# Editing a nanobody against a Flavobacteriaceae endonuclease

The target is an endonuclease from Flavobacteriaceae.

Target sequence: MYYVYILYSASLNKYYVGHTENVDLRLDQHNTKFFKNSWTAHSDDWIIFHTILCESKTQALKIERHIKNMKSRKYYFNLVQYSDIELKLKEKYKD

Starting nanobody, numbered sequentially: QVQLVESGGGLVQPGRSLRLSCAASGYISSNYPMAWYRQAPGKQRELVASINSIGQTIYADSVKGRFTISRDNGKNTVYLQMNSLKPEDTAVYYCNVLGEEYWGQGTQVTVSS

In silico complex, binder last:
Amino acid sequence: MYYVYILYSASLNKYYVGHTENVDLRLDQHNTKFFKNSWTAHSDDWIIFHTILCESKTQALKIERHIKNMKSRKYYFNLVQYSDIELKLKEKYKD
Amino acid sequence: QVQLVESGGGLVQPGRSLRLSCAASGYISSNYPMAWYRQAPGKQRELVASINSIGQTIYADSVKGRFTISRDNGKNTVYLQMNSLKPEDTAVYYCNVLGEEYWGQGTQVTVSS
Repeated sequence: MYYVYILYSASLNKYYVGHTENVDLRLDQHNTKFFKNSWTAHSDDWIIFHTILCESKTQALKIERHIKNMKSRKYYFNLVQYSDIELKLKEKYKD
Repeated sequence: QVQLVESGGGLVQPGRSLRLSCAASGYISSNYPMAWYRQAPGKQRELVASINSIGQTIYADSVKGRFTISRDNGKNTVYLQMNSLKPEDTAVYYCNVLGEEYWGQGTQVTVSS
């Protein structure tokens, strides 16, 4: 199972978009600075904003790239509010 | 258009407790992460606590162990239980979707002997 995730840090007022097989482990890795060279290591208050369950790694990578390219706080909120957006992304990037 | 309304503020003595409530006036997805912020006079607004859709929480260091954020998805309500209140907790408290930039009126909390 692959997930696209969106994290938010209030101390940085920043969002981070990634993919993983294990969201809880990945969140802990960000908050314990496991990725020392990542800019996300500047904060330890990351919280899951949203997750999208994907059918494959390839679908997750394409959806992650799409979301990163939007670079929009409003788009992230809309993903949470309107489930149809997520469904359309999964169909668009279906294997 | 959904509005978030804060309530439960007041004047209390140090060491006492208050419970703040945040109610939505219409539909808001239970998947939004929610947060309480506060702003003291002359200071920047700061995050106090946040809670996401799966119950994960983050607290400011200054309130850890004293404040508890919770949510009741059935009532579309978010709470902040504030125990062992200190004068430094005096502020206007705001509820919002985590990361949202539009703010309501908030609720005043004053901790004073």

All structures and binding outcomes here are computational predictions, and none has been measured.

## Q56N

Relative to the parent, here the starting nanobody, Q56N is predicted to disfavor complex formation. In CDR2, Q56 only grazes target D24, L27, I47 and I48. Asparagine keeps the amide but shortens its reach. The mutant has no reliable docked structure, and such faint contacts do little to explain the loss.

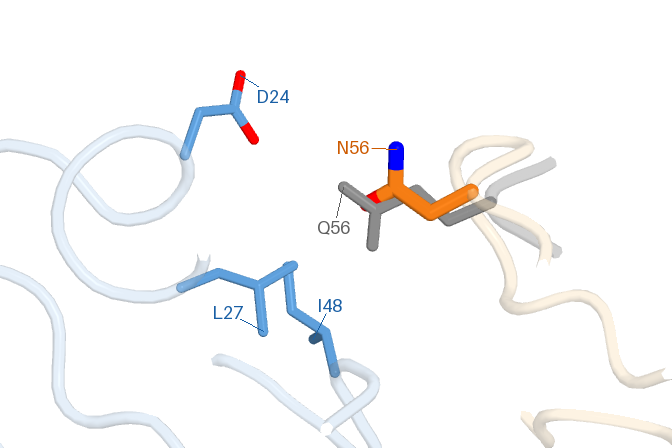
Q56N near target D24, L27 and I48, with the old side chain gray, the new one orange and target residues blue. In every panel, a dashed line is a polar contact in that particular model; the text goes by what most predictions agree on, which may be fewer bonds.

## E101L

The E101L mutant is predicted to bind worse than the parent. E101, in CDR3, forms a salt bridge with target R73. Leucine has no charge to offer the arginine, which probably explains the loss, though the mutant's placement is uncertain.

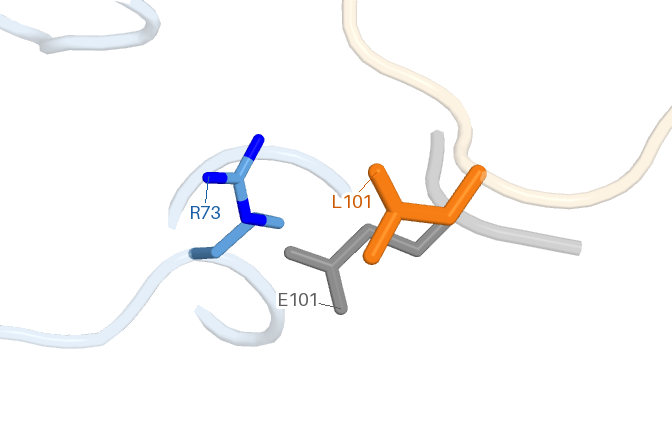
E101L beside target R73.

## S29V

In terms of predicted binding, S29V is a step backward. The CDR1 serine rests against target Q81 and hydrogen-bonds to it through its own backbone. Valine could keep that bond in principle, but its branched side chain may crowd the spot. No clear binding mode emerges.

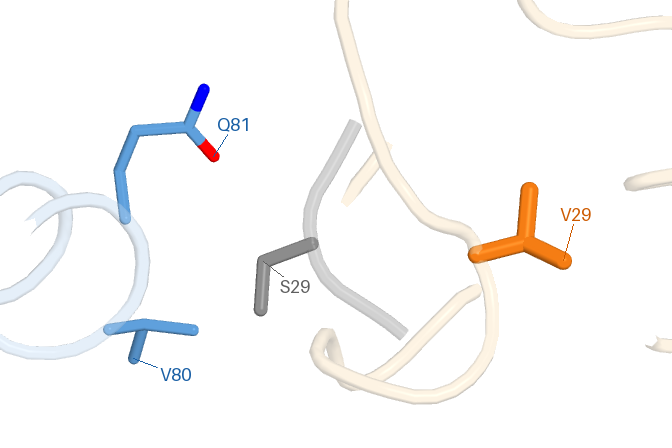
S29V, overlaid on the parent's pose, with target V80 and Q81.

## P33G

With P33G, computed binding comes out much weaker than for the parent. P33, in CDR1, lies against F49 on a target strand. Glycine removes the ring and loosens the backbone, so both packing and loop shape may suffer. The mutant finds no convincing position.

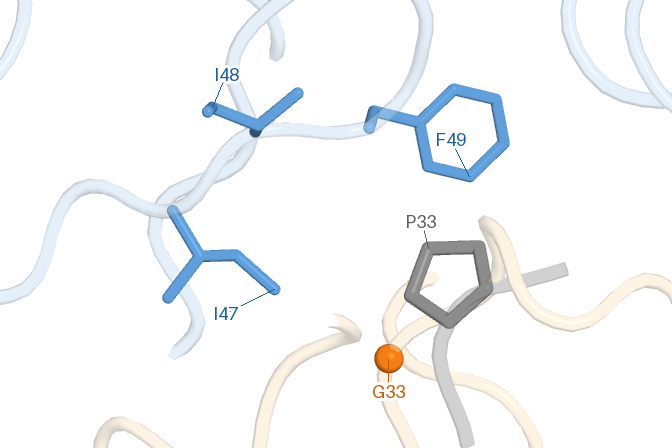
P33G with target I47, I48 and F49.

## I58V + G99T

Relative to the parent, I58V + G99T is predicted to strongly disfavor the complex. I58 in CDR2 contacts target D45 and I47, while the backbone of G99 in CDR3 hydrogen-bonds to target R73. Valine offers less packing surface, and threonine restricts the backbone. The docking is unreliable, and either edit could be responsible.

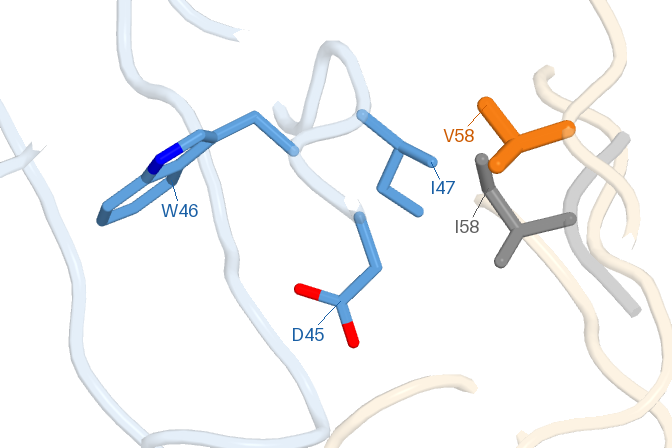
The I58V edit with target D45, W46 and I47.

## P33S

For the P33S mutant, the modelled interface binds far worse, with no dependable pose. Small, polar serine is likely a poor substitute for proline against the aromatic ring of target F49, and like glycine it leaves the loop freer.

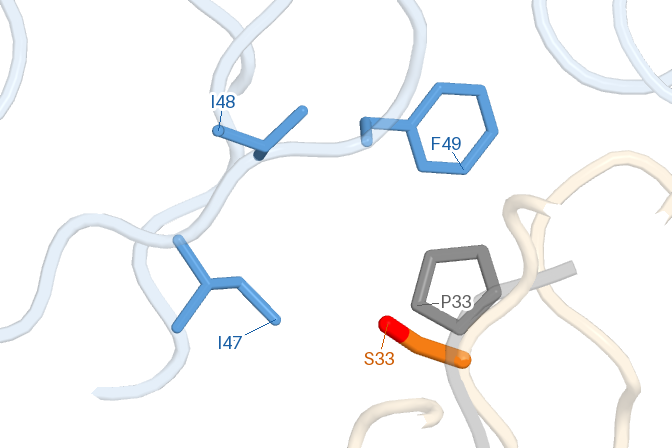
P33S with target I47, I48 and F49.

## Y32V

In terms of predicted binding, Y32V improves on the parent. The CDR1 tyrosine sits against target F77, V80 and Q81 and hydrogen-bonds to the F77 backbone. Valine gives up that bond but still touches all three.

Elsewhere, the backbone of binder Y27 gains a hydrogen bond to target Q81, and binder V97 meets target F77 while binder E100 leaves it. A compact hydrophobic side chain may let the loops settle better against this helix. Y32V becomes the parent.

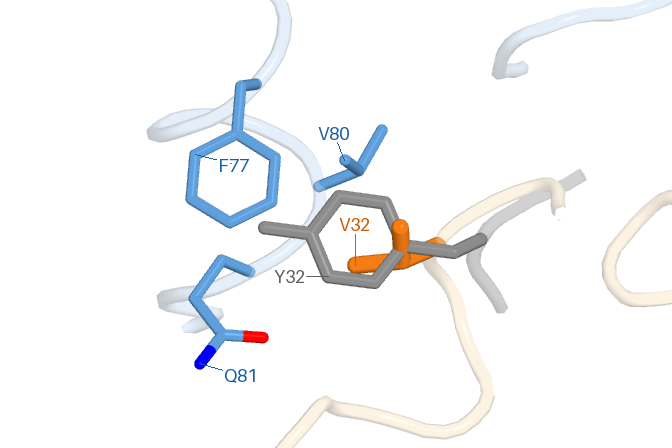
Y32V against target F77, V80 and Q81.

## P33L

With P33L, predicted binding is much weaker than for the parent, and the complex is poorly defined. Leucine is hydrophobic, yet it too fails to replace proline against target F49. Taken with glycine and serine, this suggests the site depends on proline's compact shape or backbone constraint.

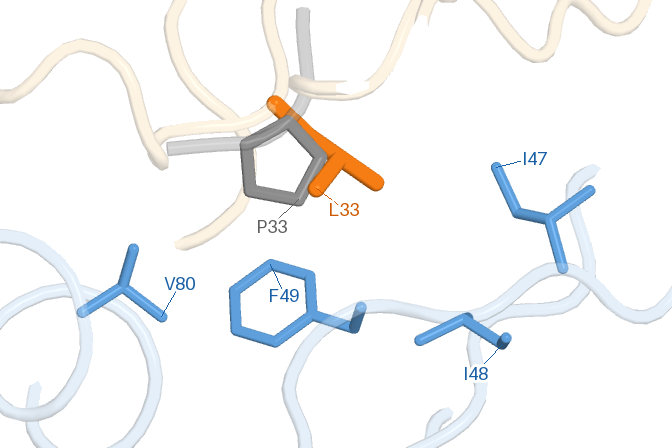
P33L with target I47, I48, F49 and V80.

## I28Y + N52P

Compared with the parent, I28Y + N52P seems, in the model, to strongly disfavor complex formation. I28 in CDR1 only brushes target Q81, while N52 in CDR2 hydrogen-bonds to the backbone of target I48. Tyrosine adds bulk, and proline removes the bonding amide. With two edits and no trustworthy pose, the cause stays open.

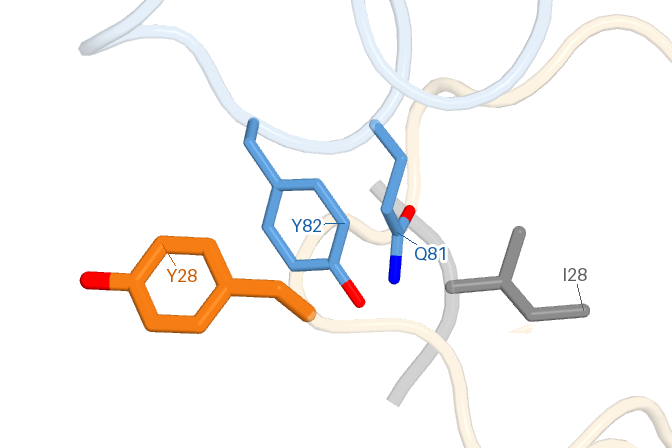
The I28Y edit, overlaid on the parent's pose, with target Q81 and Y82.

## N52Y

The N52Y mutant is expected to bind far worse than the parent and has no clear docking position. Asparagine's short amide suits the backbone of target I48, whereas tyrosine holds its polar group much farther out. Losing that bond could be part of the trouble with N52P too.

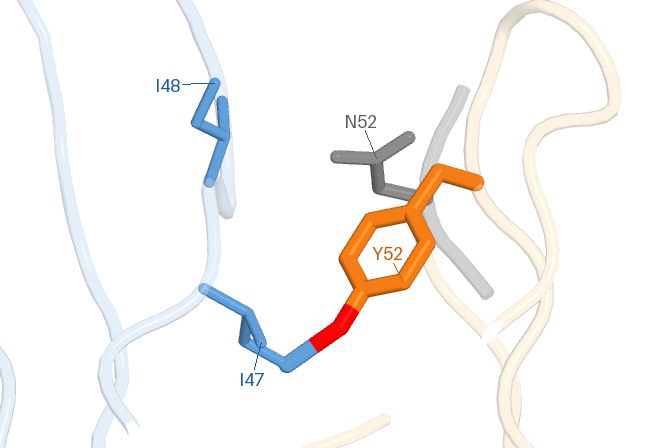
N52Y beside target I47 and I48.

## L98P

For predicted binding, L98P is a large step backward. In CDR3, L98 leans on target Y8. Proline keeps that contact, reaches target I47 and F49, and hydrogen-bonds through its backbone to target Y15. Binder P33 and S50 also pick up target V80 and I47, respectively.

However, binder N52 loses its bond to target I48, binder I58 leaves target D45, and framework L47 leaves target A10. The local gains may come at the cost of seating the rest of the nanobody.

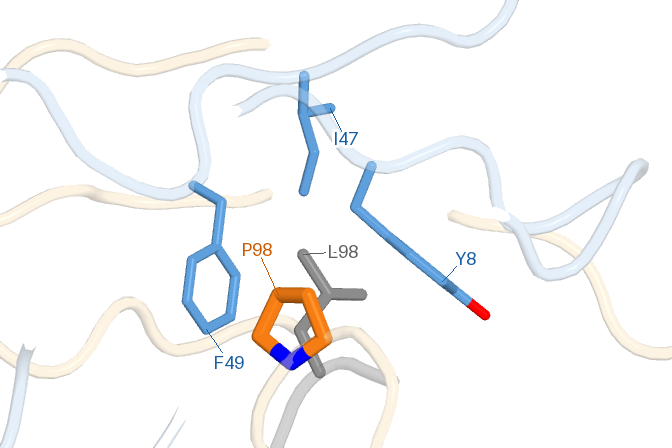
L98P with target Y8, I47 and F49.

## S29T

With S29T, modelled binding comes out much weaker, and the pose is uncertain. Threonine keeps serine's hydroxyl but, like valine, branches right next to the backbone. That shape may disturb the binder's backbone hydrogen bond to target Q81.

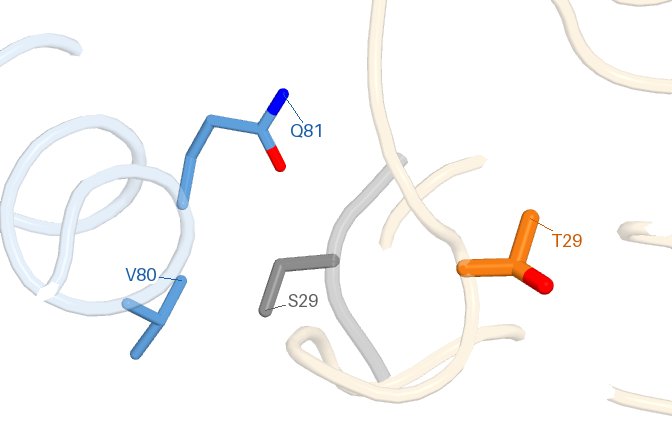
S29T, overlaid on the parent's pose, with target V80 and Q81.

## I28L + S29N

Relative to the parent, I28L + S29N is predicted to strongly favor complex formation. Where I28 only skimmed target Q81, L28 nestles against target F77. N29 retains serine's packing and backbone bond with Q81 and adds hydrogen bonds to the backbone of target V80 and Q81. Binder Q56 loses a hydrogen bond to target D24.

Asparagine's amide plausibly suits the exposed backbone at this helix end, but neither edit appears alone, so the credit belongs to the pair. Both carry forward.

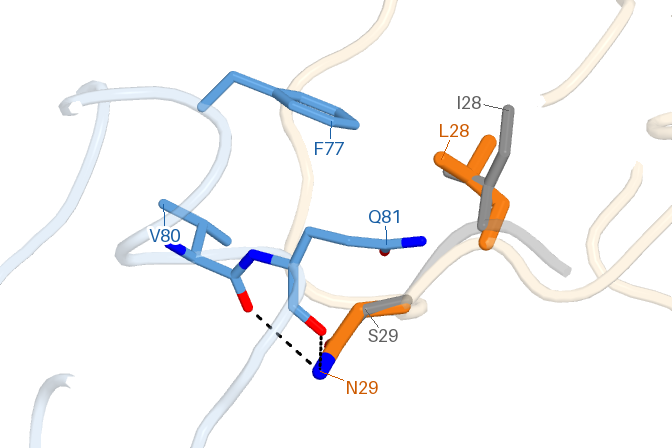
I28L + S29N with target F77, V80 and Q81.

## N31Q + I58F

The N31Q + I58F mutant is predicted to bind worse than the parent. N31 in CDR1 lightly touches target F49 and V80, and the longer glutamine grazes only V80. I58 fits against target D45 and I47, but phenylalanine hardly reaches I47. Lost packing is a plausible cause, though the two edits cannot be separated.

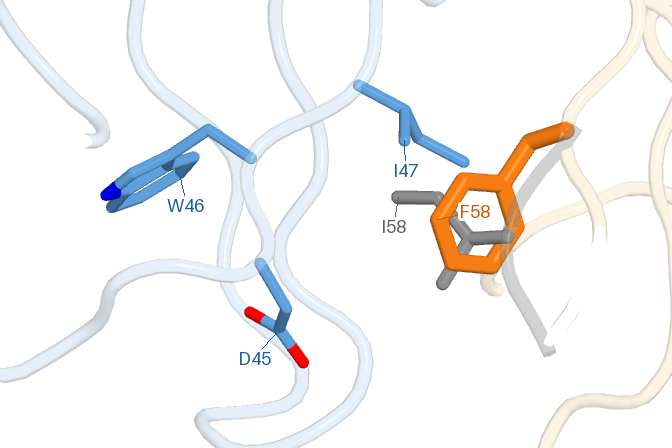
The I58F edit with target D45, W46 and I47.

## E100Q

In terms of computed binding, E100Q is an improvement over the parent. In CDR3, E100 has no consistent contact with the target. Glutamine hydrogen-bonds to target Y15 and the R73 backbone, and lies against R73 and F77. Binder V97 and L98 also gain contact with target F49, and the L98 backbone bonds to Y15.

Unlike a carboxylate, a neutral amide can donate hydrogen bonds and is easier to bury, which may let the loop tuck in. E100Q joins the parent.

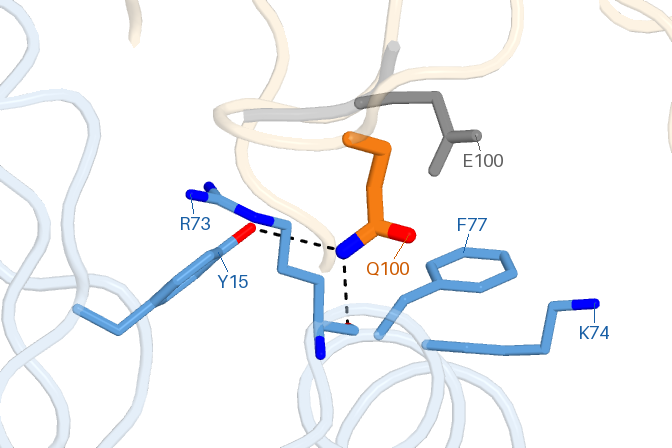
E100Q with target Y15, R73, K74 and F77.

## N29E

With N29E, predicted binding is much weaker than for the parent. Glutamate keeps the packing and backbone bond with target Q81 but loses asparagine's packing and hydrogen bond with target V80. Binder Y27 stops packing against Q81, and at target I47, binder N52 drops away while binder L98 arrives. A carboxylate cannot donate to a backbone carbonyl, which probably contributes.

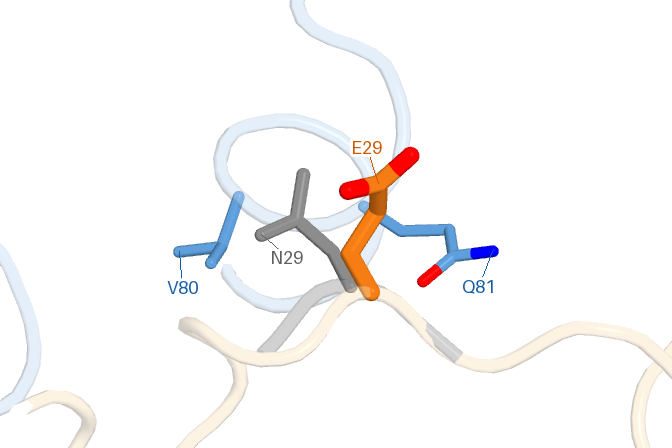
N29E with target V80 and Q81.

## What this target wants

The best design carries I28L + S29N + Y32V + E100Q. It is predicted to bind far better than the starting nanobody, with a confidently modelled interface.

Final sequence: QVQLVESGGGLVQPGRSLRLSCAASGYLNSNVPMAWYRQAPGKQRELVASINSIGQTIYADSVKGRFTISRDNGKNTVYLQMNSLKPEDTAVYYCNVLGQEYWGQGTQVTVSS

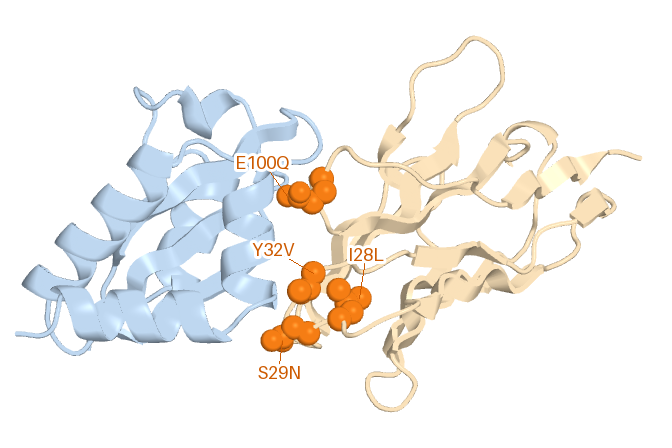
The final complex, with the target pale blue, the binder pale orange and side chains that differ from the start as orange spheres.

Against target F77, V80 and Q81, the predictions favor a compact hydrophobic valine at binder position 32 and a short amide at 29, with the Y27 backbone bonding to Q81. Leucine at 28 accompanies that amide, though it is not among the final design's main contacts.

Along target I47 to F49, they favor keeping binder P33 for its shape and N52 for its bond to the target backbone, with Q56 and I58 packing alongside. Framework L47 rests on target A10.

In CDR3, they favor hydrophobic V97 and L98 against target Y8, F49 and F77, a neutral amide at 100 for target Y15 and R73, and an acid at 101 for R73. The G99 backbone also bonds to those last two residues.

The predictions argue against valine, threonine or glutamate at binder position 29, replacing P33, a bulky ring at 52, shortening Q56, proline at 98 and removing the charge at 101.